# Editing a minibinder against an AtuA-like ferredoxin-fold protein

The binder covers a stretch of β-sheet, with its neighboring loops and helices, on an AtuA-like ferredoxin-fold domain-containing protein. All structures and binding effects here are computed estimates that only experiments could confirm.

Target: MGIPVHELAHARAGDKGDTSNIGVFGYDDDSYQILKKELTATHVENELEEIVEGSVTRYDLPQLNGFNFVLEGALAGGVTTSARIDTHGKSLSYALLDIEVDHSYDC

Starting binder: PPPYFISKAQLKKIIKGLKELVKDAKEQGVDLSGVNANSPFDFENIDVDDLKSEEDVDAFFDLLLDIIAVILQQ

The predicted pose of the binder on its target:
Amino acid sequence: MGIPVHELAHARAGDKGDTSNIGVFGYDDDSYQILKKELTATHVENELEEIVEGSVTRYDLPQLNGFNFVLEGALAGGVTTSARIDTHGKSLSYALLDIEVDHSYDC
Amino acid sequence: PPPYFISKAQLKKIIKGLKELVKDAKEQGVDLSGVNANSPFDFENIDVDDLKSEEDVDAFFDLLLDIIAVILQQ
């Protein structure tokens, strides 16, 4: 059973600082631990493969209960991707927020 | 609340985390002066009550993401 990231975190995309980056800010310690375990760079890369032509790197920011994901490569700006929700920088954060992660066994 | 809204409680938490992140970065010798010059906010003294509009919140996150980028780059 998967849950979407937006149940665990807020996210914002950066349009100006790097090629593309998405800050993810877990709502609490429990949400952060789930995301730390499940929302890996590889998972994000696989889920967003049709939007991002390059690699994804995850930086952990425990002070923020969150992460910064750096997405390298050109964004697919056309109508050809499954996450084609007007591929603006803000749309990237929405795409990440819809990624599903496995919930803990304890629940 | 929906994921595209952010509560004041969450904003306070992020502001606290930003201050810790900045403190840690300065102790490691990271220069953040260039980032601060482009923002209306003083990230060392910002309070949640300074974020009165959606534009303020957007500007805060722009600043936050810029700081994160500088810290993680080198």
């Amino acid at each position: 059973m998967g849950i979407p990231v937006h149940e665990l975190a807020h996210a914002r995309a950066g349009d100006k600082g790097d090629t593309s980056n998405i800050g993810v800010f877990g709502y609490d310690d429990d949400s952060y631990q789930i995301l730390k375990k499940e929302l890996t760079a590889t998972h994000v890369e696989n889920e967003l493969e049709e939007i991002v032509e390059g690699s994804v790197t995850r930086y952990d920011l425990p002070q923020l209960n969150g992460f910064n994901f750096v997405l390298e490569g050109a964004l697919a700006g056309g109508v050809t991707t499954s996450a084609r929700i007007d591929t603006h920088g803000k749309s990237l954060s929405y795409a990440l927020l819809d990624i599903e992660v496995d919930h803990s066994y304890d629940c | 609340p929906p994921p595209y809204f952010i509560s004041k409680a969450q904003l306070k938490k992020i502001i606290k985390g930003l201050k810790e992140l900045v403190k840690d970065a300065k102790e490691q010798g990271v220069d953040l002066s260039g980032v601060n010059a482009n923002s209306p906010f003083d990230f060392e003294n910002i309070d949640v009550d300074d974020l009165k509009s959606e534009e303020d919140v957007d500007a805060f996150f722009d600043l936050l993401l810029d700081i994160i980028a500088v810290i993680l780059q080198q």

The 74-residue binder presents two helices and an N-terminal loop. Each design is compared with the template, the best binder so far.

## Design 1: I14V, L21V, A69L

Problem: What do I14V and L21V in helix 1 achieve alongside A69L in helix 2?

Solution: Predicted affinity is essentially unchanged. Binder Val14 still touches target Phe25, Val21 settles against target Gln63 and Leu64, and Leu69 reaches target Lys16 and Asn21. Binder Ile68 loses target Leu64, perhaps offsetting these gains.

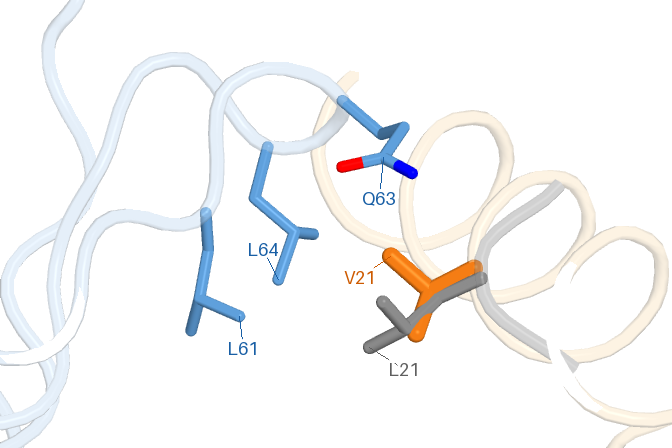
L21V near target Leu61, Gln63 and Leu64, with the old side chain gray, the new one orange and target residues blue. The close-ups each come from a single predicted structure, whose polar contacts are dashed; the description keeps to bonds found in a majority of the models.

## Design 2: L65R, A69H, L72F

Problem: How does helix 2 take L65R, A69H and L72F?

Solution: The predicted effect is neutral. Binder position 65 trades target Arg12 and Ala13 for Gly14, while His69 finds no lasting partner. Binder Phe72 keeps target Tyr59 and exchanges Asn68 for Leu61.

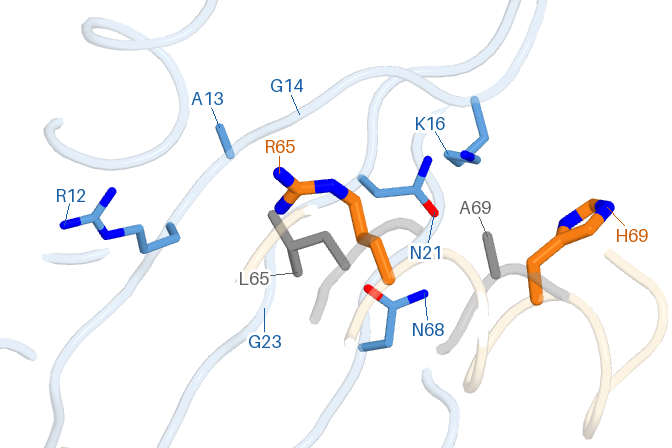
L65R and A69H near target Arg12, Gly14, Lys16 and Asn21.

## Design 3: L64V, L65E, L72V

Problem: What follows from L64V, L65E and L72V in helix 2?

Solution: Computed binding holds steady. The binder's smaller valines still reach target Phe25 and Tyr59. Binder Glu65 only grazes the target, suggesting that leucine's packing there is dispensable.

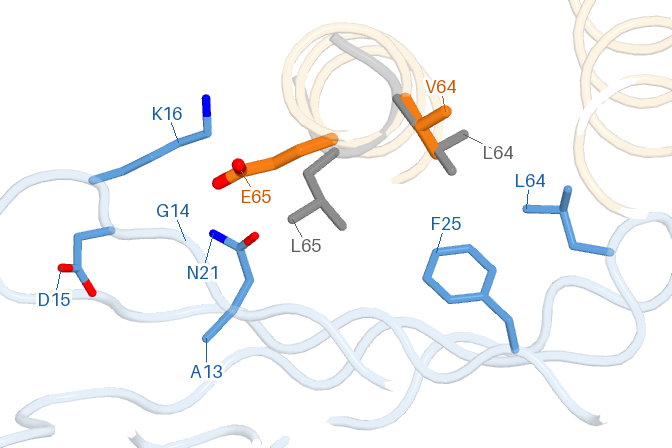
L65E and L64V near target Gly14, Lys16 and Phe25.

## Design 4: I14L, A69S, L72S

Problem: Where do I14L, A69S and L72S leave the binder?

Solution: It is expected to bind about as well. Binder Leu14 preserves the contact with target Phe25, and Ser69 brushes the surface. Binder Ser72 retains target Tyr59 and hydrogen-bonds to target Asn68, possibly compensating for its smaller size.

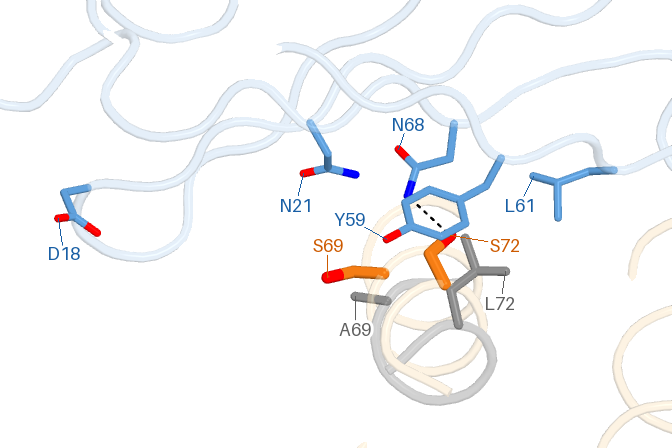
L72S and A69S near target Asn21, Tyr59 and Asn68.

## Design 5: P3Q, K8R, L72I

Problem: What happens with P3Q in the loop, K8R in helix 1 and L72I in helix 2?

Solution: Predicted affinity increases, and this becomes the template. Binder Gln3 keeps proline's contact with target His6 and adds Leu97. Binder Arg8 has no stable target partner, and Ile72 holds target Tyr59 but releases Asn68. No single edit can take the credit.

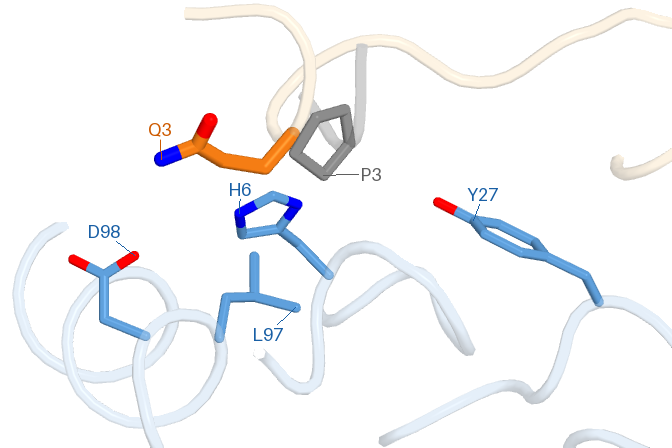
P3Q near target His6, Leu97 and Asp98.

## Design 6: F5M

Problem: What does F5M do in the loop?

Solution: The edit is computed to be favorable and joins the template. Binder Met5, like phenylalanine, hardly meets target His10. However, neighboring Tyr4 now packs against target His6 and Leu97, the latter released by binder Gln3, and its backbone hydrogen-bonds to target His10. The benefit is probably indirect, through a reseated loop.

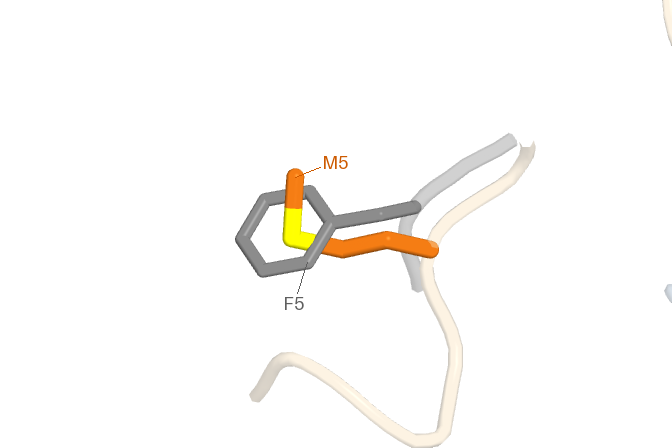
F5M, with no target residue close enough to be drawn.

## Design 7: Y4P, Q10F, I14L

Problem: How does the template respond to Y4P in the loop with Q10F and I14L in helix 1?

Solution: Predicted affinity decreases. Binder Tyr4 packs against target His6, Tyr94 and Leu97 and hydrogen-bonds to His10 and Asp98. Proline, lacking the aromatic ring, hydroxyl and backbone NH, surrenders nearly all of this. Binder Phe10 spreads from target Tyr27 onto His10 and Phe25, and Leu14 keeps target Phe25, apparently without compensating.

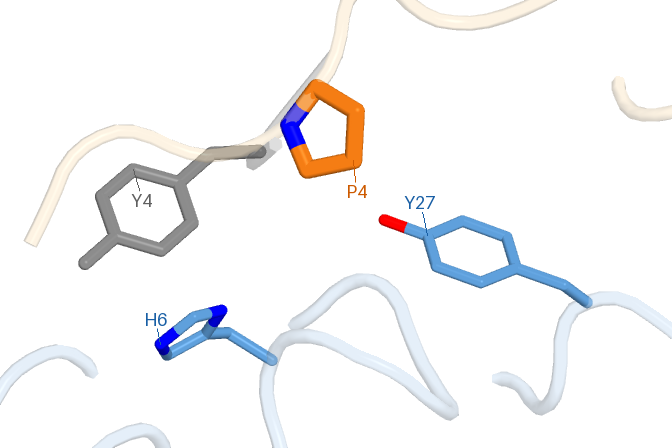
Y4P near target His6 and Tyr27, with the old binder laid onto the new pose.

## Design 8: I68R

Problem: What is the effect of I68R in helix 2?

Solution: This is expected to be a much weaker binder. Binder Ile68 rests on target Leu61, Leu64 and Asn68. Arginine hydrogen-bonds to target Asn21 but loses target Leu64, while binder Leu65 leaves target Arg12 and Ala13. A long, charged side chain likely suits this largely nonpolar patch poorly.

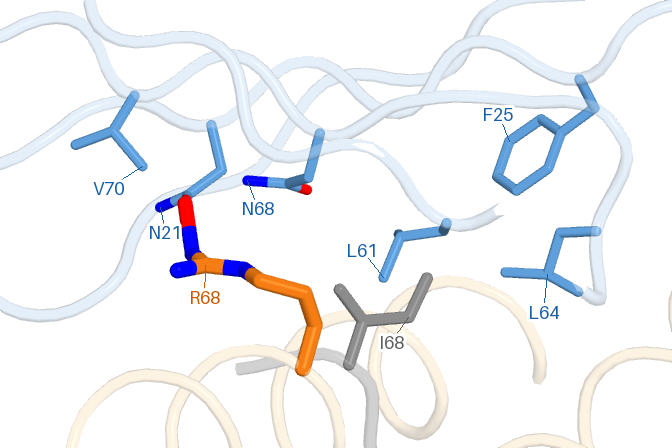
I68R near target Asn21, Leu61, Leu64 and Asn68.

## Design 9: L64W

Problem: How does L64W fare in helix 2?

Solution: The predicted effect is strongly negative. Binder Leu64 lies against target Phe25, whereas tryptophan makes no sustained target contact. Binder Ile68 also loses target Leu64, and Lys13 its hydrogen bond to the backbone of target Tyr27. The indole is probably too bulky to fit.

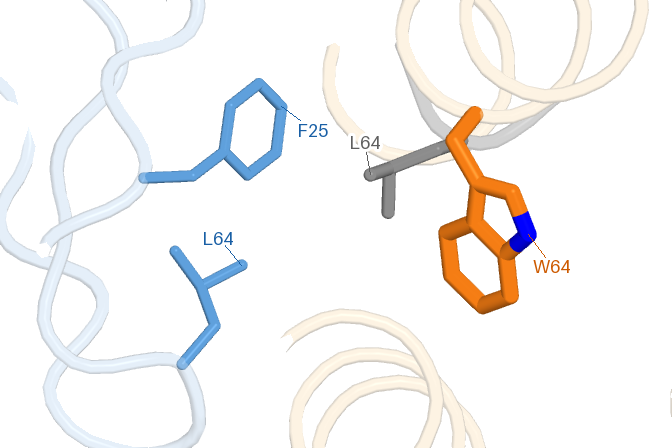
L64W near target Phe25 and Leu64.

## Design 10: E20K

Problem: What comes of reversing a helix 1 charge with E20K?

Solution: Predicted affinity stays level. Both side chains lie against target Gln63, which is uncharged and so plausibly indifferent to the reversal.

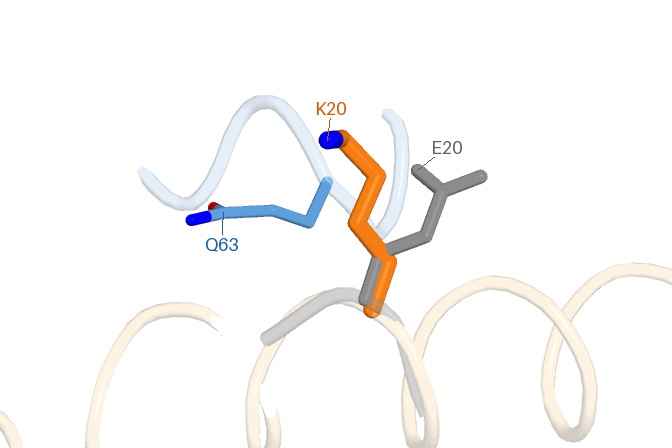
E20K beside target Gln63.

## Design 11: D24E, N38A, I71V

Problem: What do D24E in helix 1, N38A in a loop and I71V in helix 2 bring?

Solution: The combination is computed to be unfavorable. Binder Glu24 keeps aspartate's hydrogen bond to target Gln63 and adds packing, while positions 38 and 71 have no regular target contact before or after. The contacts do not explain the result.

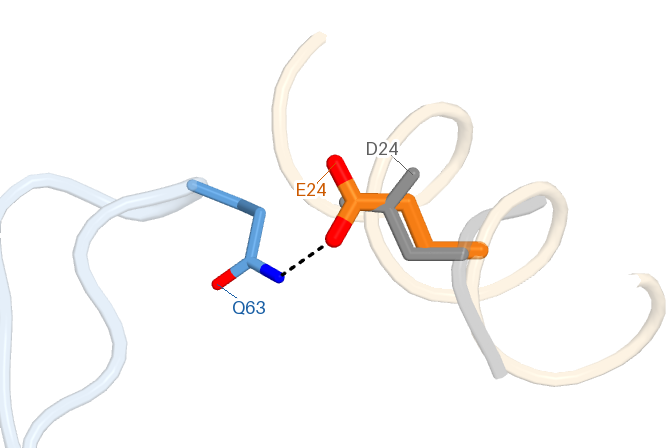
D24E beside target Gln63.

## Design 12: Y4P, Q10F, L65M

Problem: What if Y4P and Q10F are joined by L65M?

Solution: A weaker binder is expected. Binder Met65 extends beyond target Arg12 and Ala13 toward Gly23 and Phe25, and Phe10 again broadens its contacts. Yet Pro4 forfeits the tyrosine's network. The pair shared with design 7 is the likely cause, though its members are never separated.

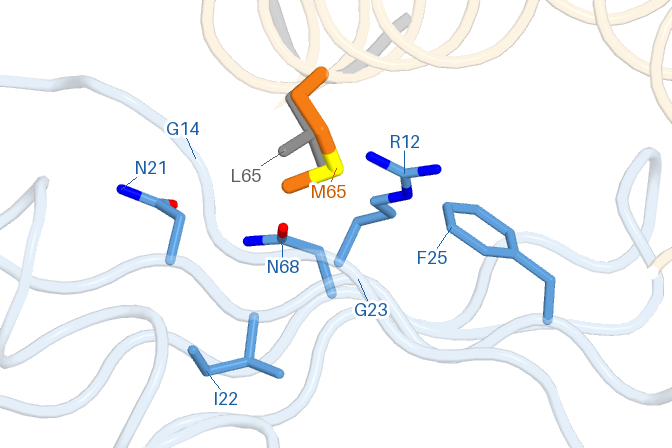
L65M near target Arg12, Gly14, Gly23 and Phe25.

## Design 13: V57I

Problem: What does V57I contribute in helix 2?

Solution: The edit is computed to be neutral. Either residue only skims target Arg12, so the extra carbon presumably has little to pack against.

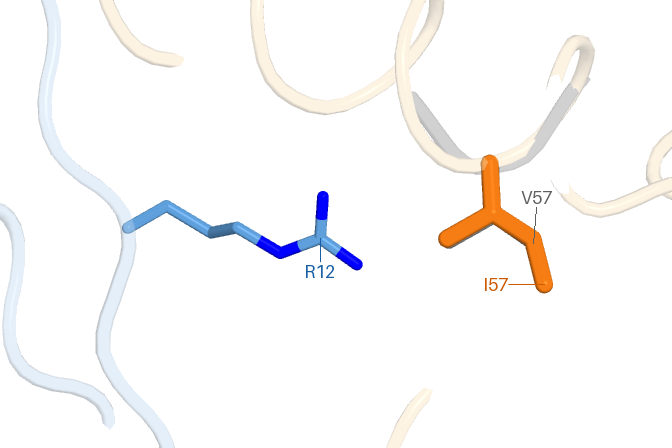
V57I near target Arg12.

## Design 14: D58E, L65N, I68Y

Problem: How do D58E, L65N and I68Y affect helix 2?

Solution: Predicted affinity decreases sharply. Binder Glu58 keeps the salt bridge to target Arg12 and hydrogen-bonds to His10, while binder Asn65 trades packing for a hydrogen bond to that arginine's backbone. Binder Tyr68 loses target Leu64, and Tyr4 sheds contacts too. Given design 8, replacing Ile68 is the leading suspect.

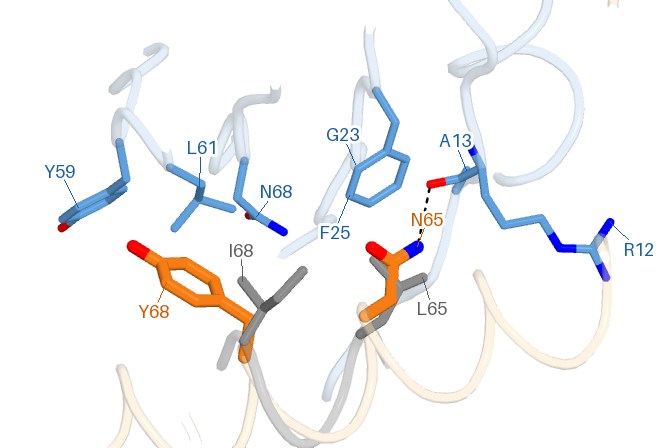
L65N and I68Y near target Arg12, Leu61 and Asn68.

## Design 15: K13F, L64D, L65I

Problem: What results from K13F in helix 1 with L64D and L65I in helix 2?

Solution: The predicted effect is negative. Binder Phe13 abandons the hydrogen bond to target Tyr27 for packing around Gln63. Binder Asp64 scarcely reaches target Phe25, where Ile65 now rests. The lost bond and a carboxylate beside an aromatic ring may both cost something.

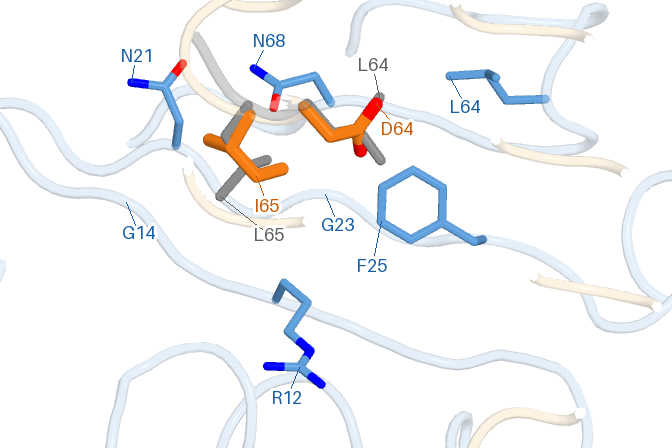
L65I and L64D near target Arg12, Gly23 and Phe25.

## Design 16: D24E, F61Q, I72Y

Problem: Where does D24E lead when combined with F61Q and I72Y in helix 2?

Solution: The set is computed to be highly unfavorable. Binder Phe61 spans target His10, Arg12 and Phe25; glutamine hydrogen-bonds to His10 and retains Arg12 but loses Phe25. Binder Glu24 keeps target Gln63, and Tyr72 adds target Leu61. Since design 2 tolerates a ring at 72, losing Phe61 seems the likelier culprit, although D24E also appears in design 11.

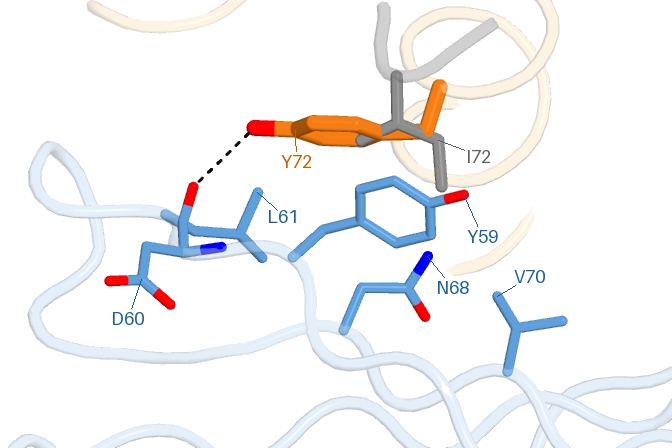
I72Y near target Tyr59, Leu61 and Asn68.

## Design 17: L65M

Problem: What does L65M do alone?

Solution: Predicted affinity barely moves. The side chain shifts from target Arg12 and Ala13 to Gly14, Asn21, Ile22 and Gly23. This apparently even trade further implicates Y4P and Q10F in design 12.

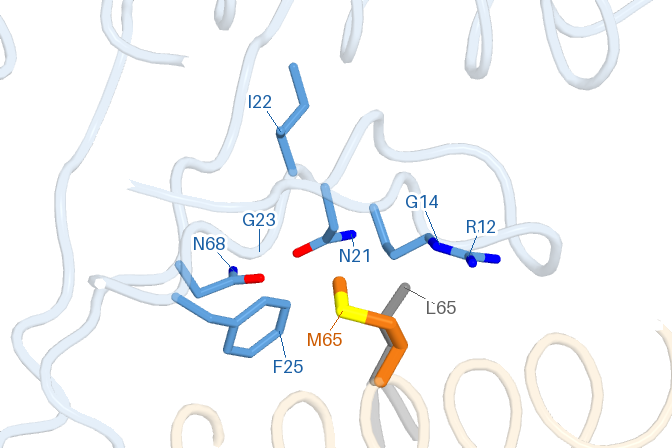
L65M near target Gly14, Asn21, Ile22 and Gly23.

## The final binder

Design 6 is the best overall, carrying P3Q, F5M, K8R and L72I. It is expected to be a far stronger binder than the start, and its interface is modelled with confidence.

Final binder: PPQYMISRAQLKKIIKGLKELVKDAKEQGVDLSGVNANSPFDFENIDVDDLKSEEDVDAFFDLLLDIIAVIIQQ

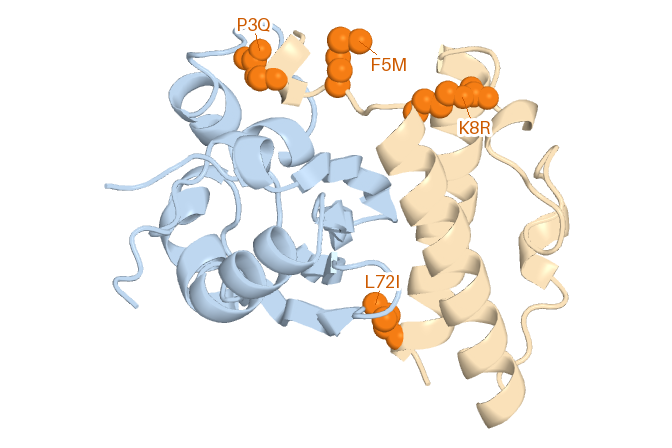
The final complex, with the target pale blue, the binder pale orange and side chains that differ from the start as orange spheres.

## What the target wants

The predictions favor a nonpolar helix 2 face over target Phe25, Leu61 and Leu64. On the binder, that means isoleucine at 68, a modest aliphatic residue at 64 and probably phenylalanine at 61. They also favor Met5 beside Tyr4, whose ring and hydrogen bonds appear to anchor the loop near target His6, His10 and Asp98.

Around this core, the best design keeps binder Asp58 paired with target Arg12, and binder Lys13 and Asp24 hydrogen-bonded to target Tyr27 and Gln63. Binder positions 20, 57, 65, 69 and 72 appear more permissive.

The predictions argue against arginine at binder position 68 and tryptophan at 64. With less certainty, because these edits come in groups, they disfavor Tyr68, Asp64, Gln61 and Pro4 with Phe10. In these models, extra polar contacts do not make up for disrupted core packing.